A tyrosine in a surface loop is the landmark of this site on the target, a fimbrial protein from Enterobacterales. The binder is a nanobody, and all three of its CDRs reach that ring. The structures and effects on binding described here all come from computer prediction, not from experiment.

Target sequence: MKSITILIAFVTSMILYSSGQYVYAGSANIKLSGSLVSEPCILGDGQNGKDITVDFGTIPAKNFYSIYSNRTWTQNFKIVLLDCDLTLGNLVKITFNGTEDAEQPGLLAITSVDGVQHIALGIESEAGIELPVNQETSAYTLKTGTTELNFMAYVQASEYGIKNKAIGFGNFNAVATFSLEYP

Starting nanobody: QVQLQESGGGLVQAGGSLRLSCTTSGLTFRIYVVSWFRQAPGEEREFVGAINRKLGLTDYADSVKGRFTISRDNAKNTFYLQMNSLKTEDTAVYYCAAKTRPSGSREADYDYWGQGTQVTVSS

Folding the sequences together gives this model.
């Protein structure tokens, strides 16, 4: 009776121990905890934060085959920061996140279902300084209340695309998101 | 604002060589294309050649192809015109010019100009 009870208790302990091992799938649930931190600003309306869409319209493909016009004119875009409270800090840095183009370092890769190739999207500051994708910018100064961060985008052909007339025709898209860091 | 300054002009015998420099300053990162133009006395200013600053791709007037080479040194913000097999017809004031936007190659498409440097090719 004692030996059967010990075997049952040991088997029950092994089952409970195995149940603890089975629960390791539930124990692999990582619960992140942390403190809420005040950000100096919030993102403006219509910038629910992740994707930037810039429309270049229709571009004559032959423009890209000239050394004088191998990039488009810039298109302006902005990031709007609202309710900025400078008591929490007065600087912001931006990173534009996306797939870097394989031919043009620092430029954003395009996608095309029509087989457009050998073009990429560049991002510049308002002053015309190149802003490489996946690299943090220099700091921008915040304004109390509303801060507008102005940028420019352009489309540029690669040397290979120009030399080989290999850009093609059709639609293309580029997608970038952005991250803000308050230092 | 971009400033350009040519140098390296002078007197050279026909068949000789000369290298011009175009030193740029100011907001040089805005330079898209640099071109060389030349003007002989009593003639209109003519296009010689151009270089795309970022890609290093070049274009040349037919009259200078194979004899002239344009290059750049981005670290020095300087553009060069190497002139070989010089002819008396190459005698002119040579200008470097810069544009900051994609446009055509016409003289009017260039926003910034150097002062010019004299090249004289003697027979």
């Amino acid at each position: 009776m004692k030996s059967i009870t010990i075997l049952i208790a040991f088997v029950t302990s092994m089952i409970l121990y195995s149940s603890g091992q089975y629960v390791y799938a539930g124990s692999a649930n990582i619960k992140l905890s942390g403190s809420l931190v005040s950000e100096p600003c919030i993102l403006g309306d219509g910038q629910n934060g992740k994707d930037i869409t810039v429309d270049f319209g229709t571009i004559p493909a032959k423009n890209f085959y000239s050394i004088y016009s191998n990039r488009t004119w810039t298109q302006n875009f902005k990031i709007v920061l609202l309710d900025c409270d400078l008591t929490l800090g007065n600087l912001v840095k931006i990173t534009f996140n996306g797939t870097e183009d394989a031919e043009q370092p620092g430029l954003l890769a395009i996608t095309s279902v029509d087989g457009v190739q050998h073009i990429a999207l560049g991002i510049e500051s308002e002053a015309g300084i190149e802003l490489p994708v996946n690299q943090e910018t220099s700091a921008y100064t915040l304004k109390t209340g509303t801060t507008e961060l102005n940028f420019m985008a352009y489309v540029q052909a690669s040397e290979y695309g120009i030399k080989n007339k290999a850009i093609g025709f059709g639609n293309f898209n580029a997608v970038a998101t952005f991250s803000l860091e308050y230092p | 604002q971009v400033q350009l300054q040519e140098s390296g002009g002078g007197l050279v015998q026909a068949g000789g060589s000369l290298r011009l420099s175009c030193t740029t300053s100011g907001l040089t990162f805005r330079i898209y294309v640099v071109s060389w133009f030349r003007q002989a006395p009593g003639e209109e200013r003519e296009f010689v050649g151009a270089i795309n600053r970022k890609l290093g791709l070049t274009d040349y007037a037919d009259s200078v192809k194979g004899r002239f080479t344009i290059s750049r040194d981005n670290a020095k913000n300087t553009f060069y015109l190497q002139m070989n097999s010089l002819k008396t017809e190459d005698t002119a004031v040579y200008y470097c010019a810069a544009k900051t936007r994609p446009s055509g190659s016409r003289e009017a498409d260039y926003d910034y100009w150097g002062q010019g440097t004299q090249v004289t090719v003697s027979s």

Numbering is sequential along each chain rather than by an antibody scheme. The landmark, Tyr68, lies in a target loop stretch running from Ser66 to Trp73. On the flanks, the target's Gly128 and Ile129 meet CDR1, while its helical Glu159 and Ile162 meet CDR2. Each variant is compared with the parent sequence, the best design up to that point.

## Variant 1: CDR2 and CDR3

Summary for L55V, D59S, P102F and S103D: a large predicted setback. In the parent, Leu55 only grazes the target, but Asp59 and the Ser103 backbone hydrogen-bond to target Tyr68, and Pro102 lies against target Ser69, Arg71 and Trp73. The variant cannot be placed reliably, so no single edit can be blamed.

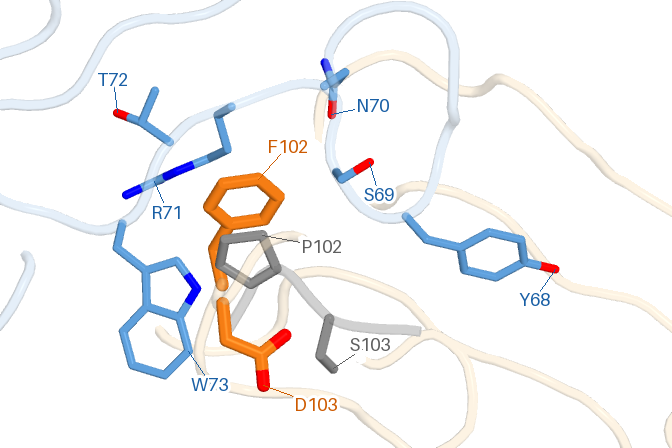
P102F and S103D, overlaid on the earlier pose near target Tyr68, Arg71 and Trp73, with old side chains gray, new ones orange and target residues blue. Here and below, any dashes link polar atoms that lie close in one sampled model; some don't hold up in repeat predictions, and the text doesn't count them.

## Variant 2: position 57

With L57D, the modelled hold on the target loosens greatly. Leu57 in CDR2 rests against the target's Ile67, Glu159 and Ile162. Aspartate keeps Ile67 and finds a salt bridge to target Lys163, but brings its negative charge close to Glu159. Repulsion and lost hydrophobic contact probably outweigh the new bridge.

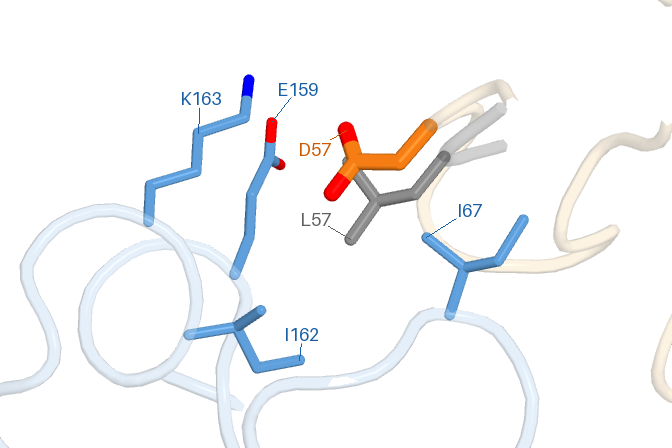
L57D with target Ile67, Glu159, Ile162 and Lys163.

## Variant 3: position 55

Predicted binding after L55I is stronger. Both isomers merely brush the target's Asn70, Glu159 and Ile162, and isoleucine adds a light touch on Ala157. Its branching near the backbone may suit this CDR2 position, though the contacts hardly explain the gain. The edit is carried forward.

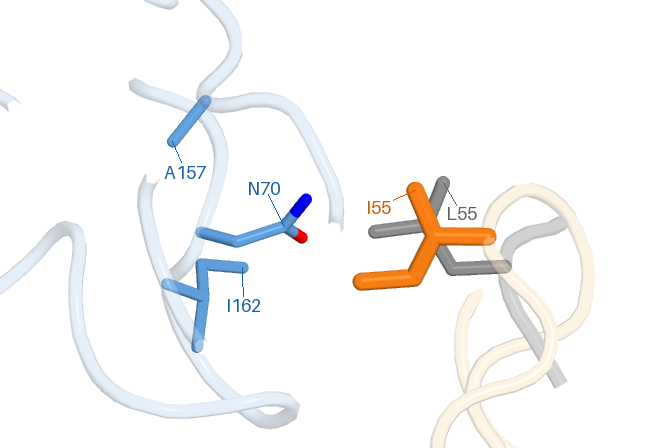
L55I with target Asn70, Ala157 and Ile162.

## Variant 4: positions 54, 57 and 103

Together, K54S, L57G and S103T are likely beneficial for binding. Position 54 trades a salt bridge with target Glu130 for a hydrogen bond to target Gln156. Gly57 gives up most of the leucine's contact, while the binder's Ile55 settles against target Glu159. Thr103 only skims target Tyr68 and Trp73 here, without the serine's backbone bond. Smaller side chains may let CDR2 seat differently, but credit is shared, and all three enter the parent sequence.

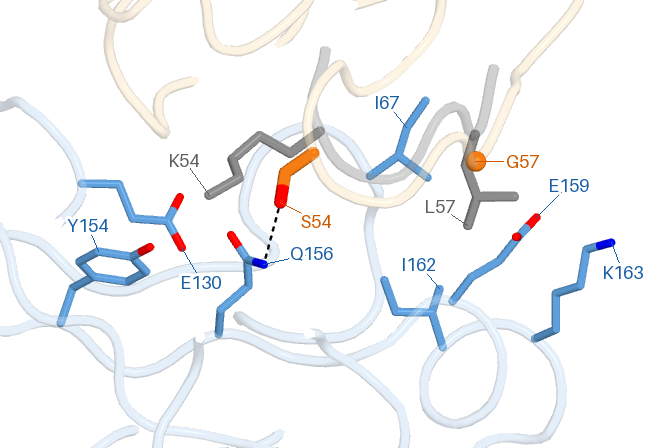
L57G and K54S with target Ile67, Glu130, Gln156 and Glu159.

## Variant 5: positions 56, 59, 105 and 110

The prediction for G56M, D59R, S105A and Y110L is a major setback. The parent's Gly56 grazes target Glu159, while Asp59, Ser105 and, faintly, Tyr110 meet target Tyr68. No trustworthy pose emerges. Replacing a short hydrogen-bond acceptor at 59 with a long cation is a plausible cause, though not an isolated one.

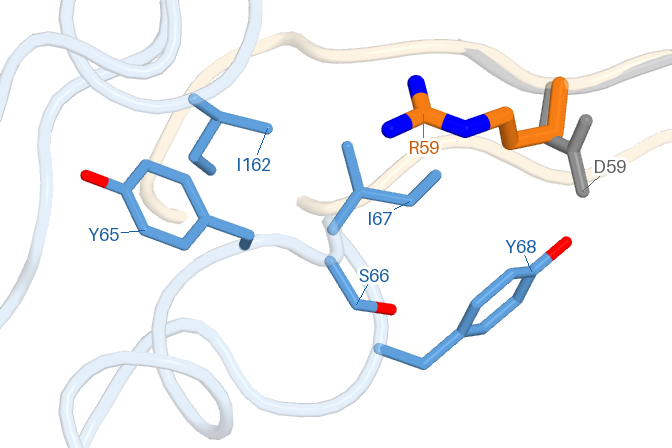
D59R overlaid on the earlier pose, near target Ser66, Ile67 and Tyr68.

## Variant 6: positions 29, 30 and 57

With F29I, R30F and G57S, the computed grip weakens sharply. In CDR1, Phe29 covers target Gly128 and Ile129, whereas isoleucine reaches only Ile129. Phe30 leans on target Ala127 and Gly128, which the arginine scarcely engaged, and Ser57 gains a hydrogen bond to target Glu159. These look like gains on balance, so the contacts leave the decline unexplained.

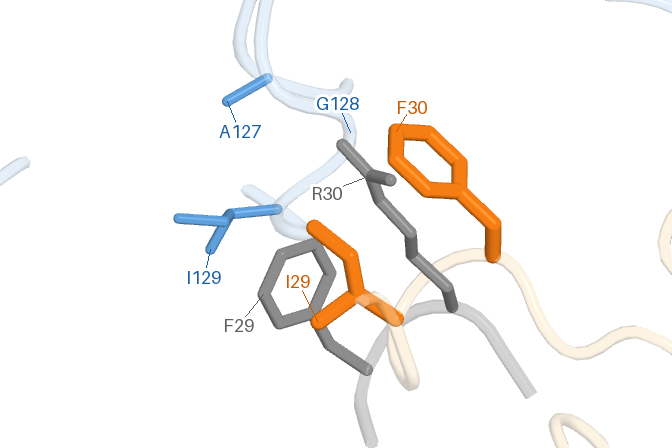
F29I and R30F with target Ala127, Gly128 and Ile129.

## Variant 7: positions 32, 59 and 102

Binding after Y32M, D59H and P102T is predicted to be far weaker. All three sites face the central target loop: the parent's Tyr32 hydrogen-bonds to Asn70 and the Arg71 backbone, Asp59 bonds to Tyr68, and Pro102 sits against Arg71. The variant has no dependable pose, perhaps because so much of that surface changes at once.

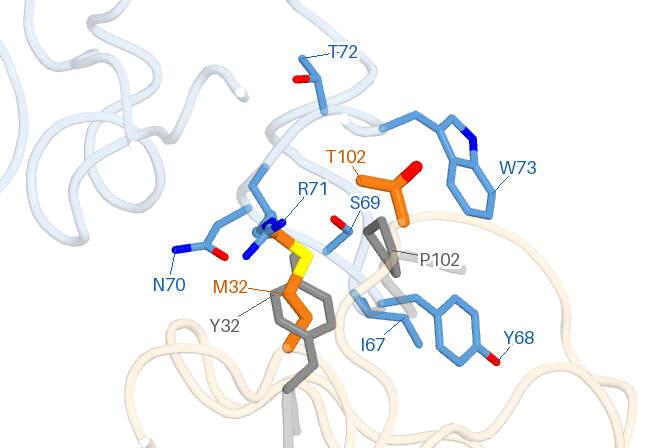
Y32M and P102T with target Tyr68, Asn70, Arg71 and Trp73.

## Variant 8: position 58

T58E is likely neutral for binding. Threonine just reaches target Ile67, and glutamate does the same while also brushing target Glu159. Unlike its neighbour at 57, this position seems peripheral enough to tolerate an acid. The parent sequence stands.

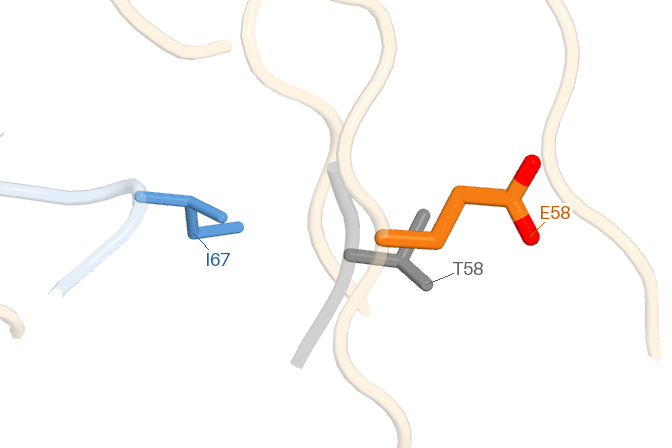
T58E beside target Ile67.

## Variant 9: position 105

Summary for S105E: a neutral change in the prediction. Both serine and glutamate lie against target Tyr68, and the carboxylate finds no bonding partner. This CDR3 position apparently has room for a longer side chain without profiting from it, and Ser105 stays.

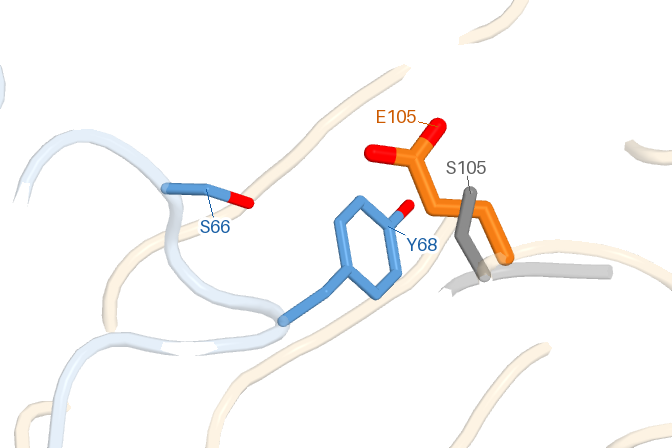
S105E with target Ser66 and Tyr68.

## Variant 10: positions 29, 55, 57 and 101

With F29S, I55L, G57L and R101S, the predicted hold slackens markedly. Ser29 replaces aromatic cover of target Gly128 and Ile129 with a hydrogen bond to the Gly128 backbone. Leu55 loses isoleucine's contact with target Ser158 and Glu159, while Leu57 presses on target Ile67 and Glu159. Ser101 still meets target Trp73. Undoing two accepted edits and removing the ring could each contribute.

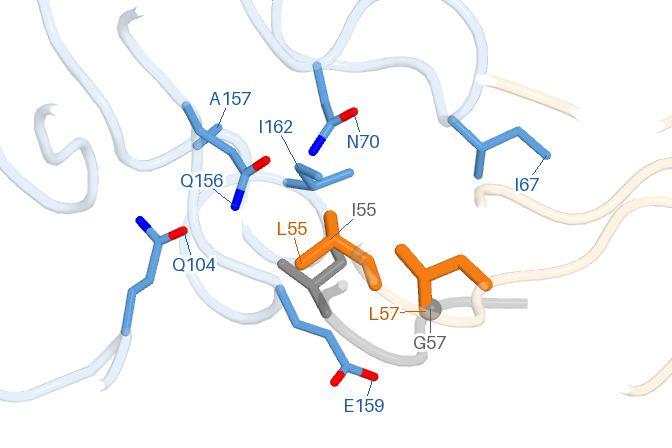
I55L and G57L with target Ile67, Asn70, Glu159 and Ile162.

## Variant 11: position 56

Modelled binding after G56K is weaker. One might hope for a salt bridge to target Glu159, but lysine, like glycine, only grazes it. The contacts offer no explanation; CDR2 may need a backbone conformation here that glycine adopts most easily.

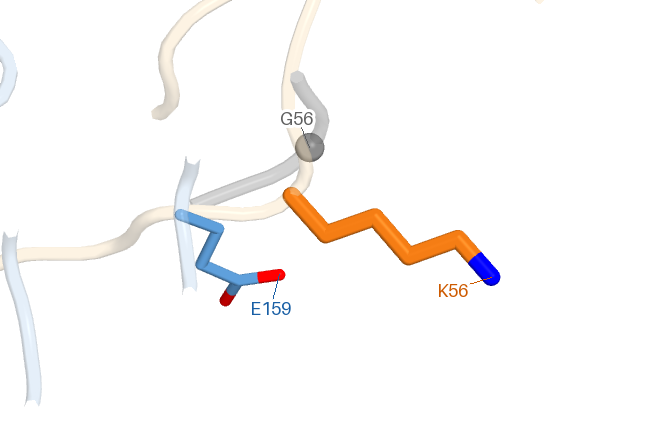
G56K beside target Glu159.

## Variant 12: positions 32, 33, 58 and 107

The combination of Y32L, V33L, T58E and E107N is expected to benefit binding. Leu32 keeps contact with target Arg71 but gives up the tyrosine's hydrogen bonds and its contact with Tyr68. Leu33 extends valine's reach from target Tyr68 to Ile67 as well, and the binder's Arg106 takes over from Ser105 against Tyr68. Position 58 remains marginal, and 107 has no lasting contact before or after. Since T58E alone was neutral, better hydrophobic fit in CDR1 is a reasonable guess. All four edits are kept.

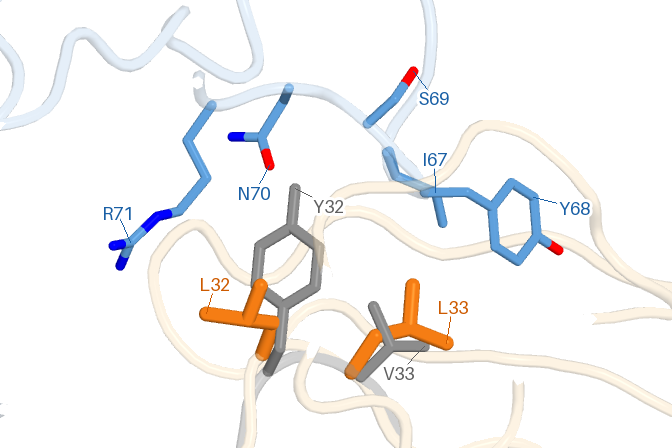
Y32L and V33L with target Ile67, Tyr68 and Arg71.

## Variant 13: position 57 and CDR3

The forecast for G57P, G104R, S105G and R106Q is a severe setback. Arg104 hydrogen-bonds to target Asn63, where glycine skirted Ser66, Tyr68 and Ser69. Positions 105 and 106 keep their contacts with Tyr68. In CDR2, Pro57 loses a light touch on target Glu159, and Ser54 loses its bond to target Gln156. Replacing two glycines may distort the loops.

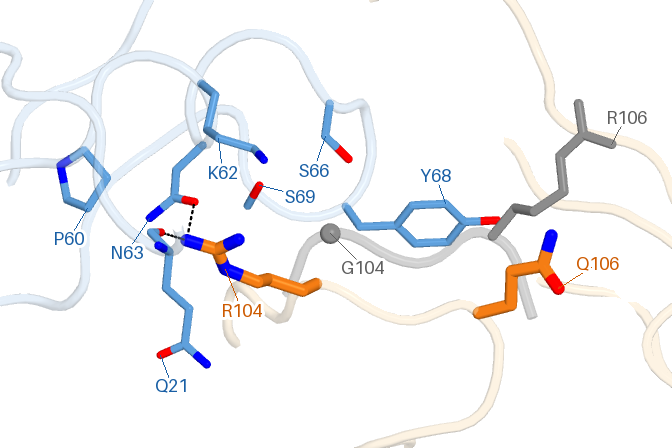
G104R and R106Q with target Asn63, Ser66, Tyr68 and Ser69.

## Variant 14: positions 32, 56, 57 and 103

With L32I, G56L, G57K and T103L, the expected hold loosens drastically. In the current parent, Leu32 meets target Arg71, the Thr103 backbone bonds to target Tyr68, and both glycines sit lightly by target Glu159. No credible pose is found. Bulk at 56 is suspect, given G56K, but the others may contribute.

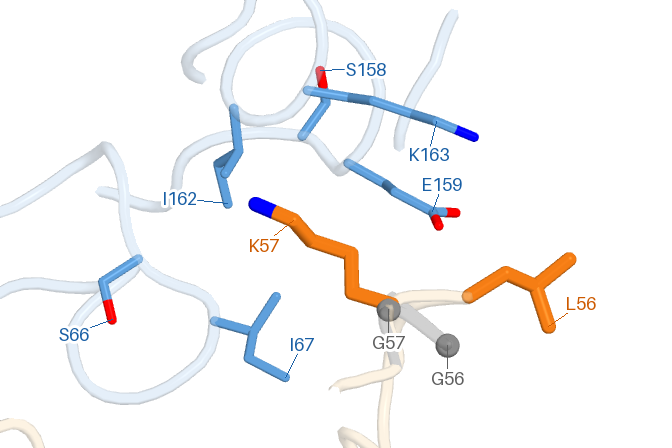
G57K and G56L overlaid on the earlier pose, near target Ile67, Glu159 and Ile162.

## Variant 15: positions 29, 50, 57 and 104

Computed binding after F29W, A50G, G57R and G104Q is much weaker. The edits enlarge the ring on target Gly128 and Ile129, remove a methyl group from beside target Tyr68, and add long side chains where glycines skim the target. Any could spoil the fit, and the placement is too uncertain to say which.

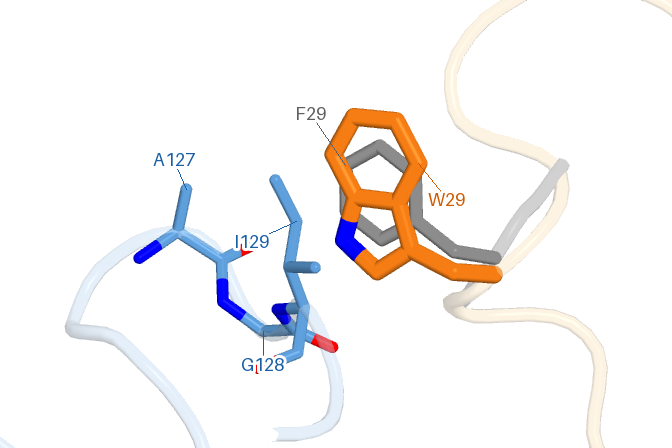
F29W overlaid on the earlier pose, near target Ala127, Gly128 and Ile129.

## Variant 16: positions 57, 103, 105 and 110

G57P, T103S, S105Q and Y110Q are likely to be strongly detrimental to binding as a set. Around target Tyr68 little changes: Ser103 keeps the backbone bond, Gln105 stays marginal, and Gln110 loses a faint contact. As in variant 13, Pro57 comes with loss of the bond from Ser54 to target Gln156, which suggests, without proving, that proline disturbs CDR2.

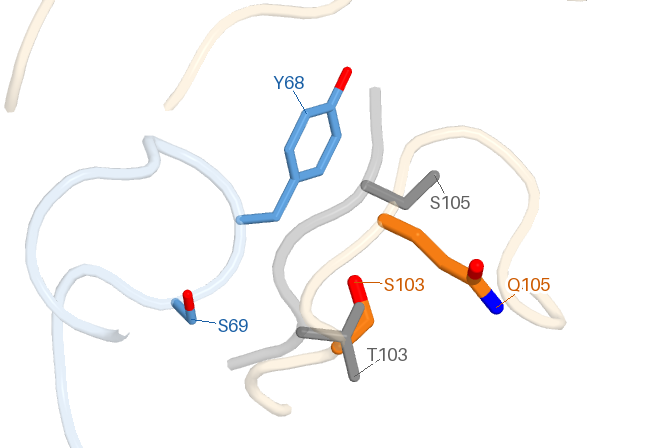
T103S and S105Q with target Tyr68 and Ser69.

## Variant 17: position 102

Summary for P102H: a predicted setback. Proline fits against target Arg71 and Trp73. Histidine keeps Arg71, adds Ser69 and Asn70, and bonds to the Asn70 backbone, but leaves Trp73. Proline's contact with the indole, or its stiffening of CDR3, seems worth more than the new bond.

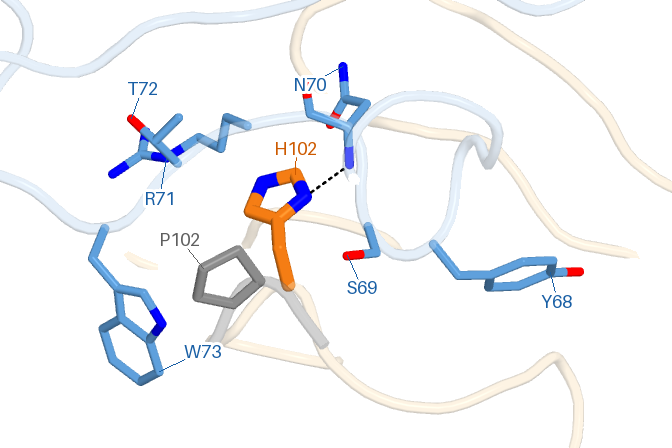
P102H with target Ser69, Asn70, Arg71 and Trp73.

## Variant 18: position 103

With T103V, the modelled hold is essentially unchanged. Valine, similar in shape to threonine, loses the backbone bond to target Tyr68 but rests against target Trp73. The two effects may offset each other, and Thr103 stays.

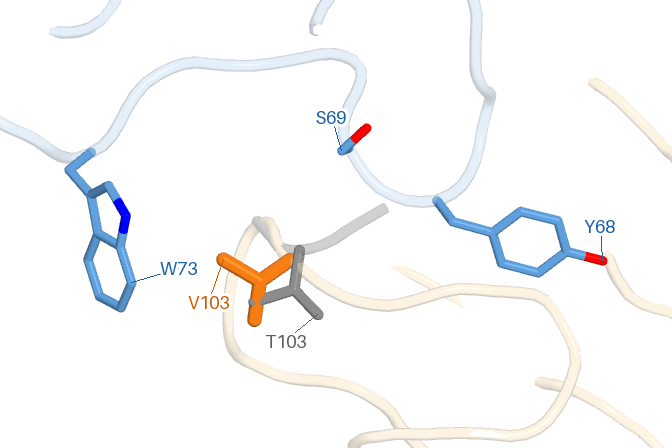
T103V with target Tyr68, Ser69 and Trp73.

## What the target asks of a binder

The best design is variant 12, carrying Y32L, V33L, K54S, L55I, L57G, T58E, S103T and E107N. Its predicted binding is far better than at the start, and its interface is modelled with confidence.

Final nanobody: QVQLQESGGGLVQAGGSLRLSCTTSGLTFRILLVSWFRQAPGEEREFVGAINRSIGGEDYADSVKGRFTISRDNAKNTFYLQMNSLKTEDTAVYYCAAKTRPTGSRNADYDYWGQGTQVTVSS

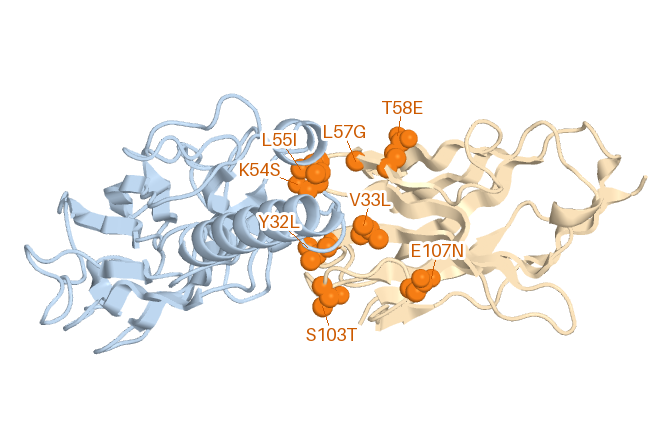
The final complex, with the target pale blue, the binder pale orange and side chains that differ from the start as orange spheres.

The predictions favor enclosing target Tyr68, here with the binder's Leu33, framework Phe47, Ala50 and Arg106, plus hydrogen bonds from Asp59 and the Thr103 backbone. Every variant replacing Asp59 loses its pose, though each carries other edits. Along the same target loop, Asn52 bonds to the Ile67 backbone and Asn70, Leu32 meets Arg71, and Arg101 and Pro102 lie against Trp73.

On the flanks, the models favor phenylalanine at 29 over target Gly128 and Ile129, a small polar Ser54 for target Gln156, isoleucine at 55 beside target Glu159, and glycines at 56 and 57. Only Ile55 and Gly56 among these are supported by direct single-edit comparisons. Positions 58 and 105 tolerate glutamate, and 103 tolerates valine.

The predictions argue against aspartate at 57, lysine at 56, histidine at 102 and, less certainly, proline at 57. A new hydrogen bond or salt bridge is no guarantee here, and close fit with compact CDR2 side chains appears to matter more.